The binder covers a surface of a bacterial CRM domain-containing protein where one face of a helix meets neighbouring strand and loop segments, mixing small hydrophobic side chains with charged ones.

Target sequence: MMINSKQRAYLRALANPYEPIIQVGKGSLTPAVKASVSEALEARELIKIRVLKNNDQDVKELASALAASVSADLVQTMGRNFILYRPNSEKPVIELPK

Starting binder, a nanobody of 123 residues: EVQLVESGGGLVQAGGSLRLFCAASGFTFSFYDMAWLRQAPGKRREWVATITATGDTKYADSVKDRFTISRDNAKNTVSLQMNSLKPEDTAIYFCARRRGTSRDRNEDGFDYWGQGTQVTVSS

Structure prediction before any mutation:
Amino acid sequence: MMINSKQRAYLRALANPYEPIIQVGKGSLTPAVKASVSEALEARELIKIRVLKNNDQDVKELASALAASVSADLVQTMGRNFILYRPNSEKPVIELPK
Amino acid sequence: EVQLVESGGGLVQAGGSLRLFCAASGFTFSFYDMAWLRQAPGKRREWVATITATGDTKYADSVKDRFTISRDNAKNTVSLQMNSLKPEDTAIYFCARRRGTSRDRNEDGFDYWGQGTQVTVSS
Repeated sequence: MMINSKQRAYLRALANPYEPIIQVGKGSLTPAVKASVSEALEARELIKIRVLKNNDQDVKELASALAASVSADLVQTMGRNFILYRPNSEKPVIELPK
Repeated sequence: EVQLVESGGGLVQAGGSLRLFCAASGFTFSFYDMAWLRQAPGKRREWVATITATGDTKYADSVKDRFTISRDNAKNTVSLQMNSLKPEDTAIYFCARRRGTSRDRNEDGFDYWGQGTQVTVSS
């Protein structure tokens, strides 16, 4: 699902104080990492992910590829962190502004 | 299958201490906030304490400074240390998994529950 600019700003503000819940190291986009990210999104809808120092990939490229692979919106990248959003499939908790 | 199994309940004298445990399985424990709620006879289930996935804690006013919630993500457990127990703490204590980041402290804010463990505090 595509979020508009107003919704993106809302999600950025909501996620700003979050701590990373998933760390991504070498081998970045393995099936295990994708499954873990998809599971975390189903659990929380909005997550911050940290790209570890041992990963040399460009963070924006990694974030975009991972977001696409799990059907999530890339909300923001900030240094080695990025934020993904995907509403819970059955009962969303986060209410986006119109 | 998601399972939450509480243990550690029992009978204790007022002023005493008790530690409850909740064993979690069937889900990635580290992705979820967890909580303890309790239900006294004839009363509605009330929120006691919450611990976020990253370890931040909040407490109901009635238990603040006496109860400590903690988690061990390596063992998939949540604990509730209960000190300075009072007869009014008598209740069935439930471990619950928080629905996403819902701020609801009623039953709608939680999607899975344990069967509960009885705590009885005698005067």

Residues are numbered sequentially along each chain, not by an antibody scheme. All structures and binding effects here are computed, and however believable, none has been measured.

At the start, the binder's F31 in CDR1 lies against the target's I21, I22, S36, E39 and A40, and its backbone hydrogen-bonds to the target's R44. Nearby, binder T28 hydrogen-bonds to target E39, Y32 rests on target A43, and D33 forms a salt bridge with target R44. In CDR2, T54 meets target E19, while R99 in CDR3 lies against target K91 and V93.

## Variant 1: Y32T

With Y32T in CDR1, predicted affinity decreases. The tyrosine covers the target's A43, whereas threonine only grazes the target's R44. The shorter side chain probably cannot reach that small hydrophobic spot on the helix.

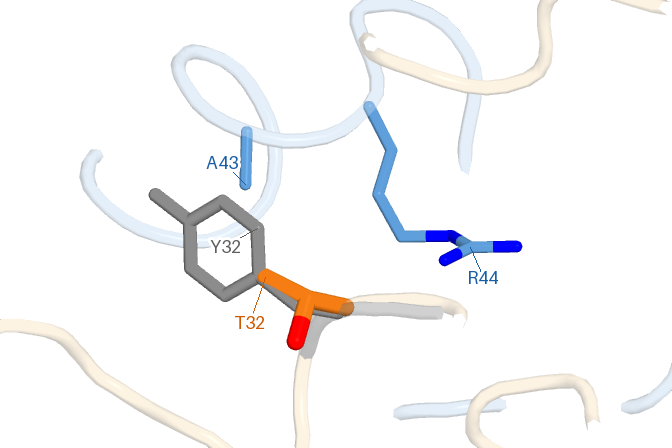
Y32T beside target A43 and R44, with the old side chain in gray, the new one in orange and target residues in blue. The close-ups each come from a single predicted structure, whose polar contacts are dashed; the text counts only contacts that most of the models share.

## Variant 2: T28N/F31Y/Y32F/T101I

T28N/F31Y/Y32F/T101I is predicted to bind much more weakly. Three mutations alter CDR1 residues that engage the target's helix, and the fourth is in CDR3. The variant cannot be placed reliably on the target, so no particular contact or mutation can be blamed.

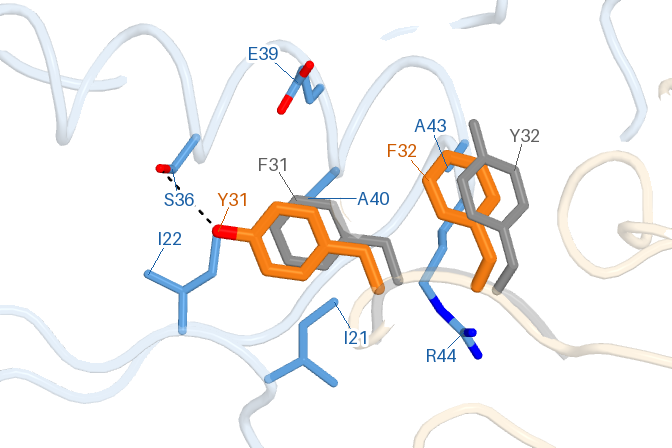
F31Y and Y32F with target I21, I22, S36, E39, A40, A43 and R44.

## Variant 3: S102L

S102L in CDR3 is expected to hurt binding badly. Serine only brushes the target's V93, and with leucine the modelled arrangement becomes uncertain. The loop may need a small or polar residue here, though the contacts do not show why.

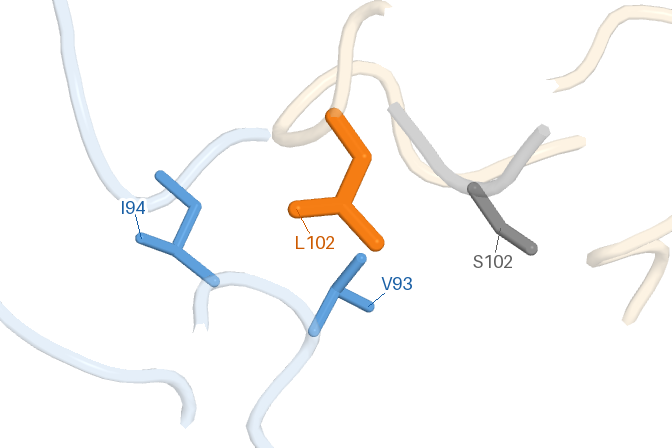
S102L near target V93 and I94, with the variant laid onto the earlier design's pose.

## Variant 4: F27M

F27M leaves predicted binding about the same, and the starting design is retained. This CDR1 phenylalanine scarcely reaches the target's E39, and methionine makes no lasting contact. Exchanging hydrophobic side chains at the margin of the interface seems to cost little.

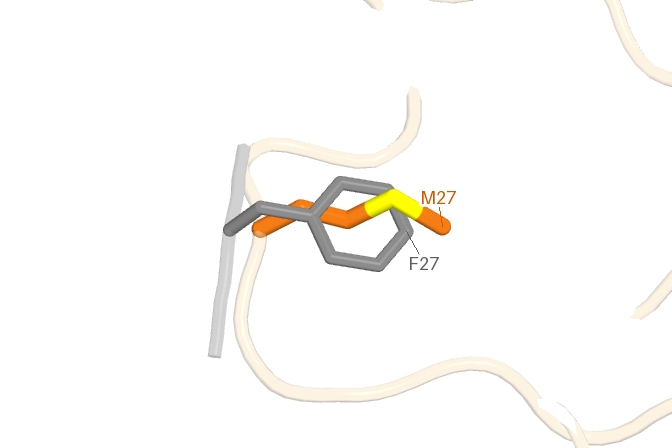
F27M, with no target residue close enough to be drawn.

## Variant 5: D33N/A53G

Predicted binding is weaker with D33N/A53G. The salt bridge from binder D33 to target R44 becomes a neutral hydrogen bond, and glycine in CDR2 gives up alanine's faint contact with target I21 and R44. Binder F31 also loses target S36, and binder T54 loses target E19. Removing the charge pair is a plausible cause, but neither mutation is tested alone.

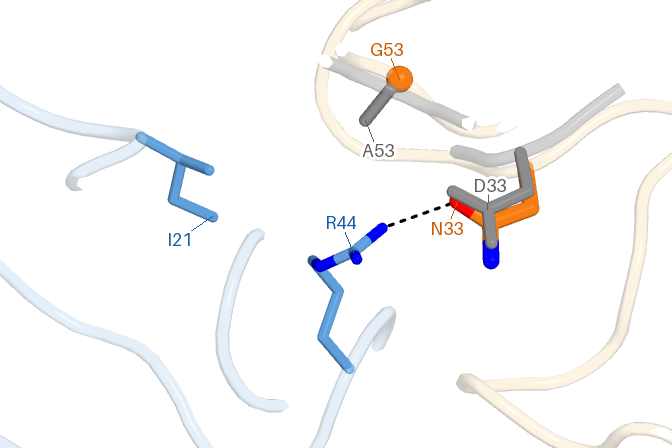
D33N and A53G with target I21 and R44.

## Variant 6: T52S/K58S/T101I/R105P

T52S/K58S/T101I/R105P is predicted to diminish binding. Binder positions 52, 58 and 105 have no persistent contact with the target before or after. At 101, threonine's light touch on target R44 and V93 gives way to isoleucine lying against target Y18 and I94. That added contact does not explain the loss, which might instead reflect altered loop shape, for instance from the proline.

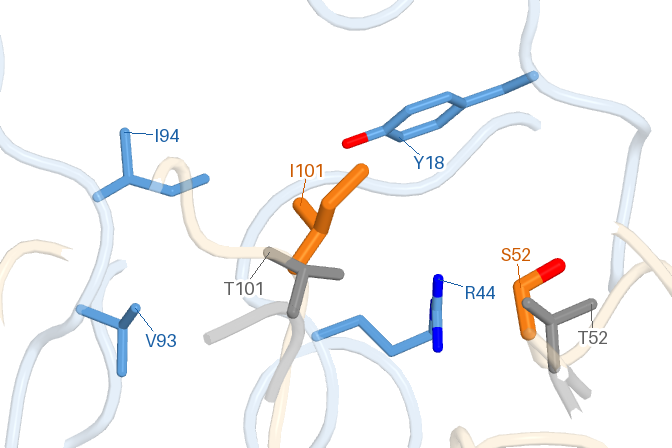
T101I and T52S with target Y18, R44, V93 and I94.

## Variant 7: S30R/D108S

Predicted affinity increases with S30R/D108S, which becomes the best design so far. In CDR1, arginine keeps serine's marginal contact with target I21 and also skims target S36, while position 108 in CDR3 stays off the target. These small differences hardly explain the gain. Both mutations make the binder more positive, which might suit the target's acidic E19 and E39.

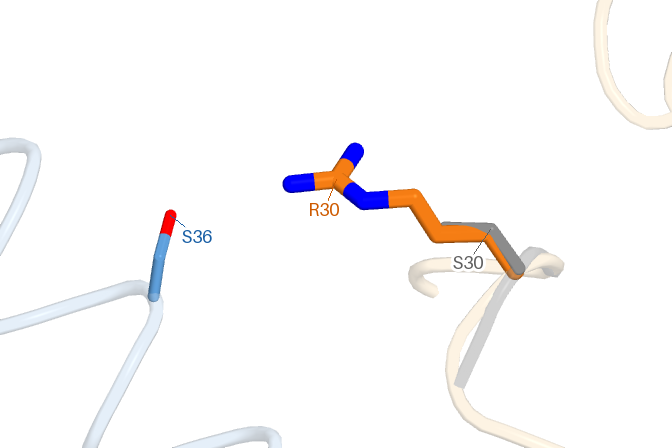
S30R beside target S36.

## Variant 8: T28S

T28S is predicted to bind more tightly and is carried forward. Serine keeps the hydrogen bond to the target's E39 and now also nestles against that residue. Dropping threonine's methyl group may allow a closer fit while preserving the hydroxyl.

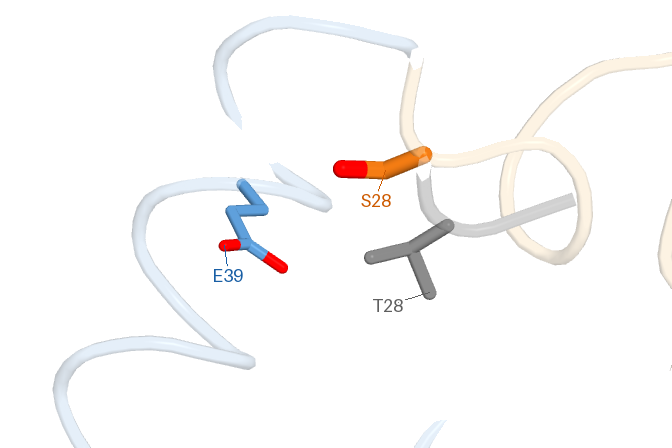
T28S beside target E39.

## Variant 9: T101E

With T101E, predicted affinity decreases sharply. Threonine only grazes the target's Y18 and R44, whereas glutamate leans on Y18 and forms a salt bridge with R44. However, binder R98 now sits close to that same positive R44, and binder T54 loses target E19. These costs may outweigh the new charge pair, especially as R44 already has an acidic partner in binder D33.

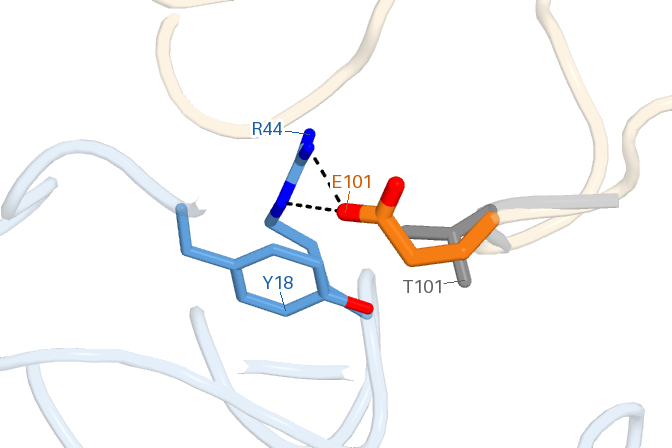
T101E with target Y18 and R44.

## Variant 10: F31S

F31S is expected to hurt binding greatly. The backbone hydrogen bond to target R44 survives, but the ring's contacts with target I21, I22, S36, E39 and A40 vanish, and binder T54 loses target E19. This single mutation suggests that covering the largely hydrophobic patch between helix and strand is central to the interface.

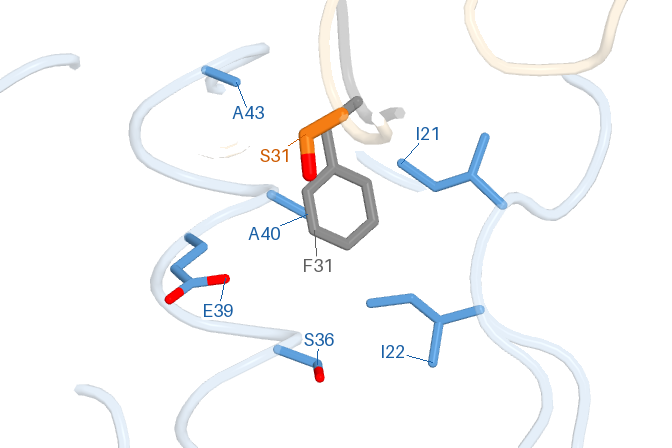
F31S with target I21, I22, S36, E39, A40 and A43.

## Variant 11: F31L/Y32L/T54E/R99G

Predicted binding is far weaker for F31L/Y32L/T54E/R99G. No dependable model of the complex emerges, so the new contacts are unknown. The mutations remove the rings that cover target A40 and A43, put an acid where threonine met target E19, and delete the side chain resting on target V93. Any of these could contribute.

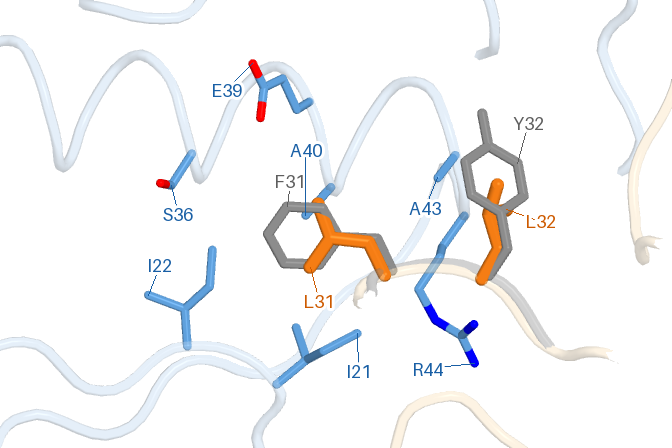
F31L and Y32L, laid onto the earlier design's pose, with target I21, I22, S36, E39, A40, A43 and R44.

## Variant 12: S28F/G100F/T101I/S102Y

S28F/G100F/T101I/S102Y is predicted to diminish binding severely. Binder F28 lies against target E39 and E42 but lacks serine's hydrogen bond. In CDR3, F100 reaches target R44, V93 and I94, while positions 101 and 102 lose their light contacts. Binder T54 also parts from target E19. The added bulk may displace the loops, though the individual effects cannot be separated.

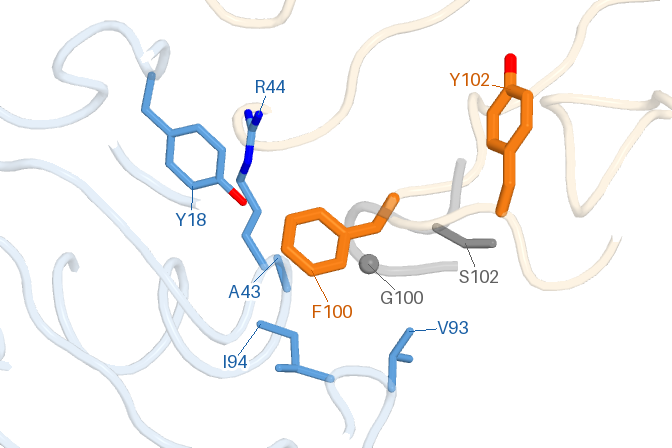
S102Y and G100F with target Y18, A43, R44, V93 and I94.

## Variant 13: F31Y/Y32V

F31Y/Y32V is predicted to bind far more weakly. Binder Y31 keeps phenylalanine's contacts and adds a hydrogen bond to target S36, but V32 only skims target A43 and R44. Elsewhere, binder T101 gains a hydrogen bond to target Y18, and T54 loses target E19. The new bonds apparently fail to make up for uncovering A43 or for placing a hydroxyl in a mostly hydrophobic site.

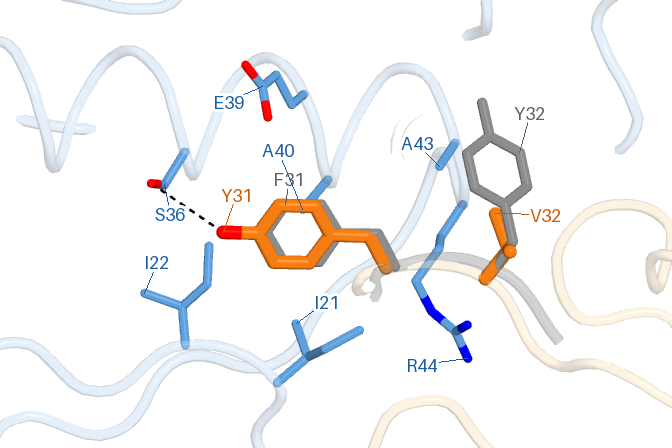
F31Y and Y32V with target I21, I22, S36, E39, A40, A43 and R44.

## Variant 14: S28T/D56Y

Predicted affinity is essentially unchanged by S28T/D56Y, and the pair is not adopted. Threonine keeps the hydrogen bond to target E39 without serine's snug fit. In CDR2, tyrosine lies against target E19 and hydrogen-bonds to it, where aspartate had no stable contact. Since T28S alone is predicted to help, a gain at 56 may be offsetting its reversal.

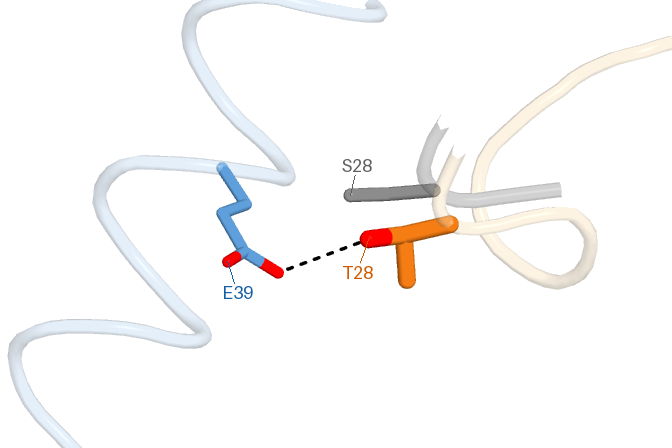
S28T beside target E39.

## Variant 15: S28T/T54L/T101Q/N106R

S28T/T54L/T101Q/N106R is predicted to boost binding and becomes the best design so far. Where threonine made only glancing contact, binder Q101 lies against target Y18 and R44, hydrogen-bonds to both, and also bonds to the backbone of target R44 and L46. Its neutral amide can both donate and accept hydrogen bonds, which probably suits this polar site. Binder L54 keeps target E19 and extends to the hydrophobic target I21. Binder T28 retains only the hydrogen bond to target E39, and R106 makes no lasting contact. The gain belongs to the four mutations together.

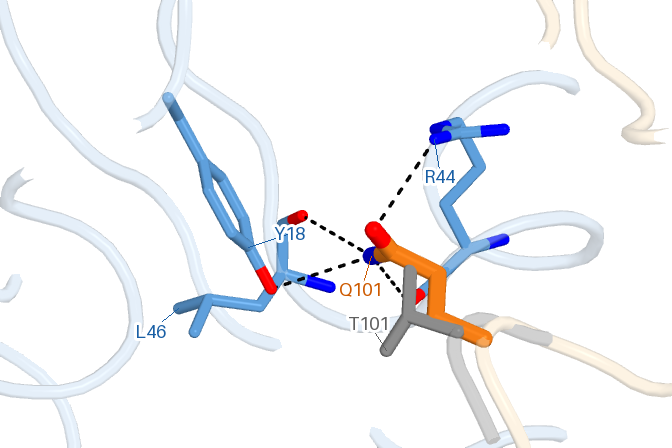
T101Q with target Y18, R44 and L46.

## Variant 16: G100F

Predicted affinity decreases steeply with G100F. Glycine sits just within reach of target A43 and V93, and the phenylalanine variant has no trustworthy placement. CDR3 may lack room for a ring here, or may need the backbone freedom of glycine. Either reading also fits variant 12.

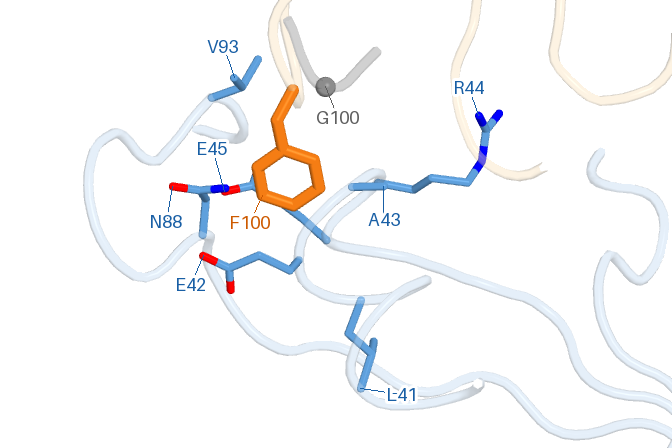
G100F, laid onto the earlier design's pose, with target L41, E42, A43, R44, E45, N88 and V93.

## Variant 17: Q101I

Q101I is expected to hurt binding severely. Isoleucine rests against target R44, E45 and V93, but its side chain cannot make glutamine's hydrogen bonds. The binder shifts, gaining hydrogen bonds from its T28 backbone and Y32 to target E39, and from R30 to the backbone of target I21. Meanwhile, binder F31, L54 and R99 lose target S36, E19 and V93, respectively. This isolated mutation supports a major role for glutamine's polar network.

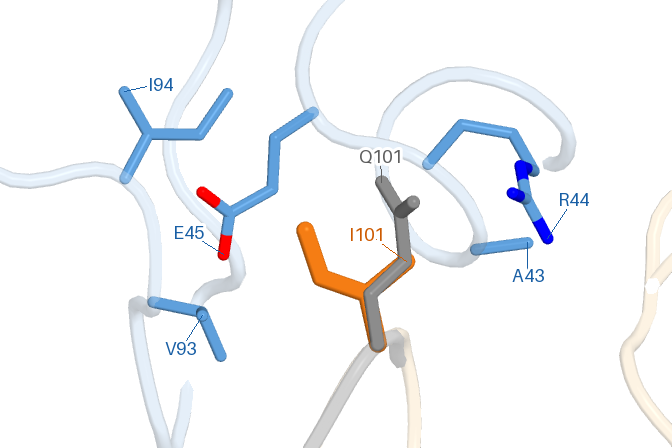
Q101I with target A43, R44, E45, V93 and I94, the old binder laid onto the new pose.

## Variant 18: F31W/A53S

With F31W/A53S, predicted binding is much weaker. Tryptophan covers the same patch as phenylalanine and hydrogen-bonds to target E39, while S53 turns alanine's faint contact with target R44 into a hydrogen bond. However, binder T28 now touches target E39 without bonding to it, and L54 loses target E19. The larger ring may disturb its neighbours, although A53S could share the blame.

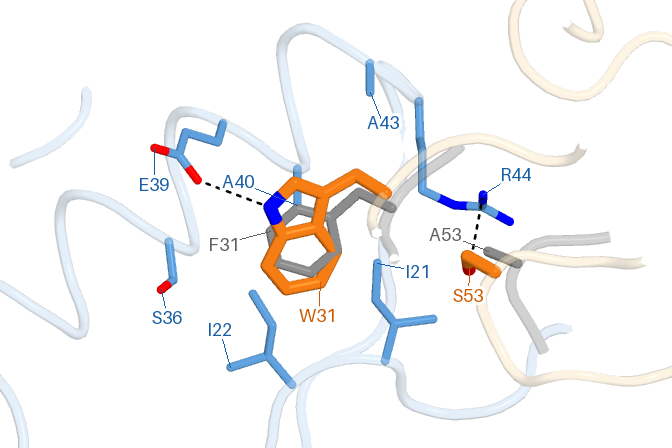
F31W and A53S with target I21, I22, S36, E39, A40, A43 and R44.

## Variant 19: R30Q/Q101I

R30Q/Q101I is predicted to bind much more weakly. Binder Q30 still brushes target I21 but no longer S36. Isoleucine at 101 again gives up the hydrogen bonds, this time lying against target R44, V93 and I94. Given variant 17, Q101I is probably enough to account for the loss.

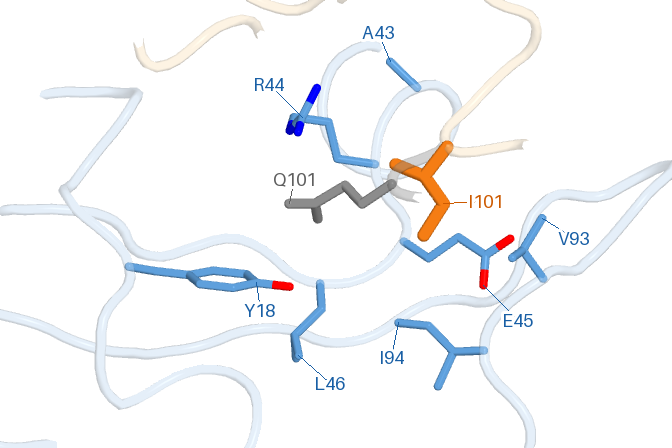
Q101I with target Y18, A43, R44, E45, L46, V93 and I94.

## The resulting design

The best design overall is variant 15, which is predicted to bind far more tightly than the start and has a confidently modelled interface. It carries S30R/T54L/T101Q/N106R/D108S, with position 28 back at threonine.

Final sequence: EVQLVESGGGLVQAGGSLRLFCAASGFTFRFYDMAWLRQAPGKRREWVATITALGDTKYADSVKDRFTISRDNAKNTVSLQMNSLKPEDTAIYFCARRRGQSRDRRESGFDYWGQGTQVTVSS

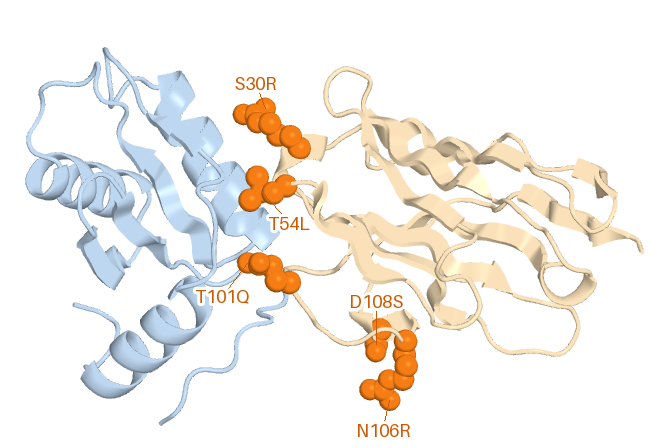
The whole final complex, with the target in pale blue, the binder in pale orange and the side chains that differ from the start as orange spheres.

## What this target wants from a binder

The predictions favor an aromatic anchor in CDR1, with phenylalanine at binder position 31 on the patch around target I21, I22 and A40, and tyrosine at 32 over target A43. Every variant replacing either fares worse, though only F31S and Y32T are tested alone. Binder position 28 suits a small hydroxyl side chain facing target E39, with serine ahead of threonine in the one direct comparison.

Around target R44, the predictions favor aspartate at binder position 33 and glutamine at 101, which also reaches target Y18 and the L46 backbone. Leucine at binder position 54 spans target E19 and I21, and binder R99 rests on target V93, but their separate contributions are unknown, as are those of S30R, N106R and D108S.

The predictions argue against bulky residues at binder positions 100 and 102, and against isoleucine or glutamate at 101. They also caution against adding a hydrogen bond or salt bridge at the expense of existing contacts: many variants with weaker predicted binding gain one while losing the contact between binder position 54 and target E19.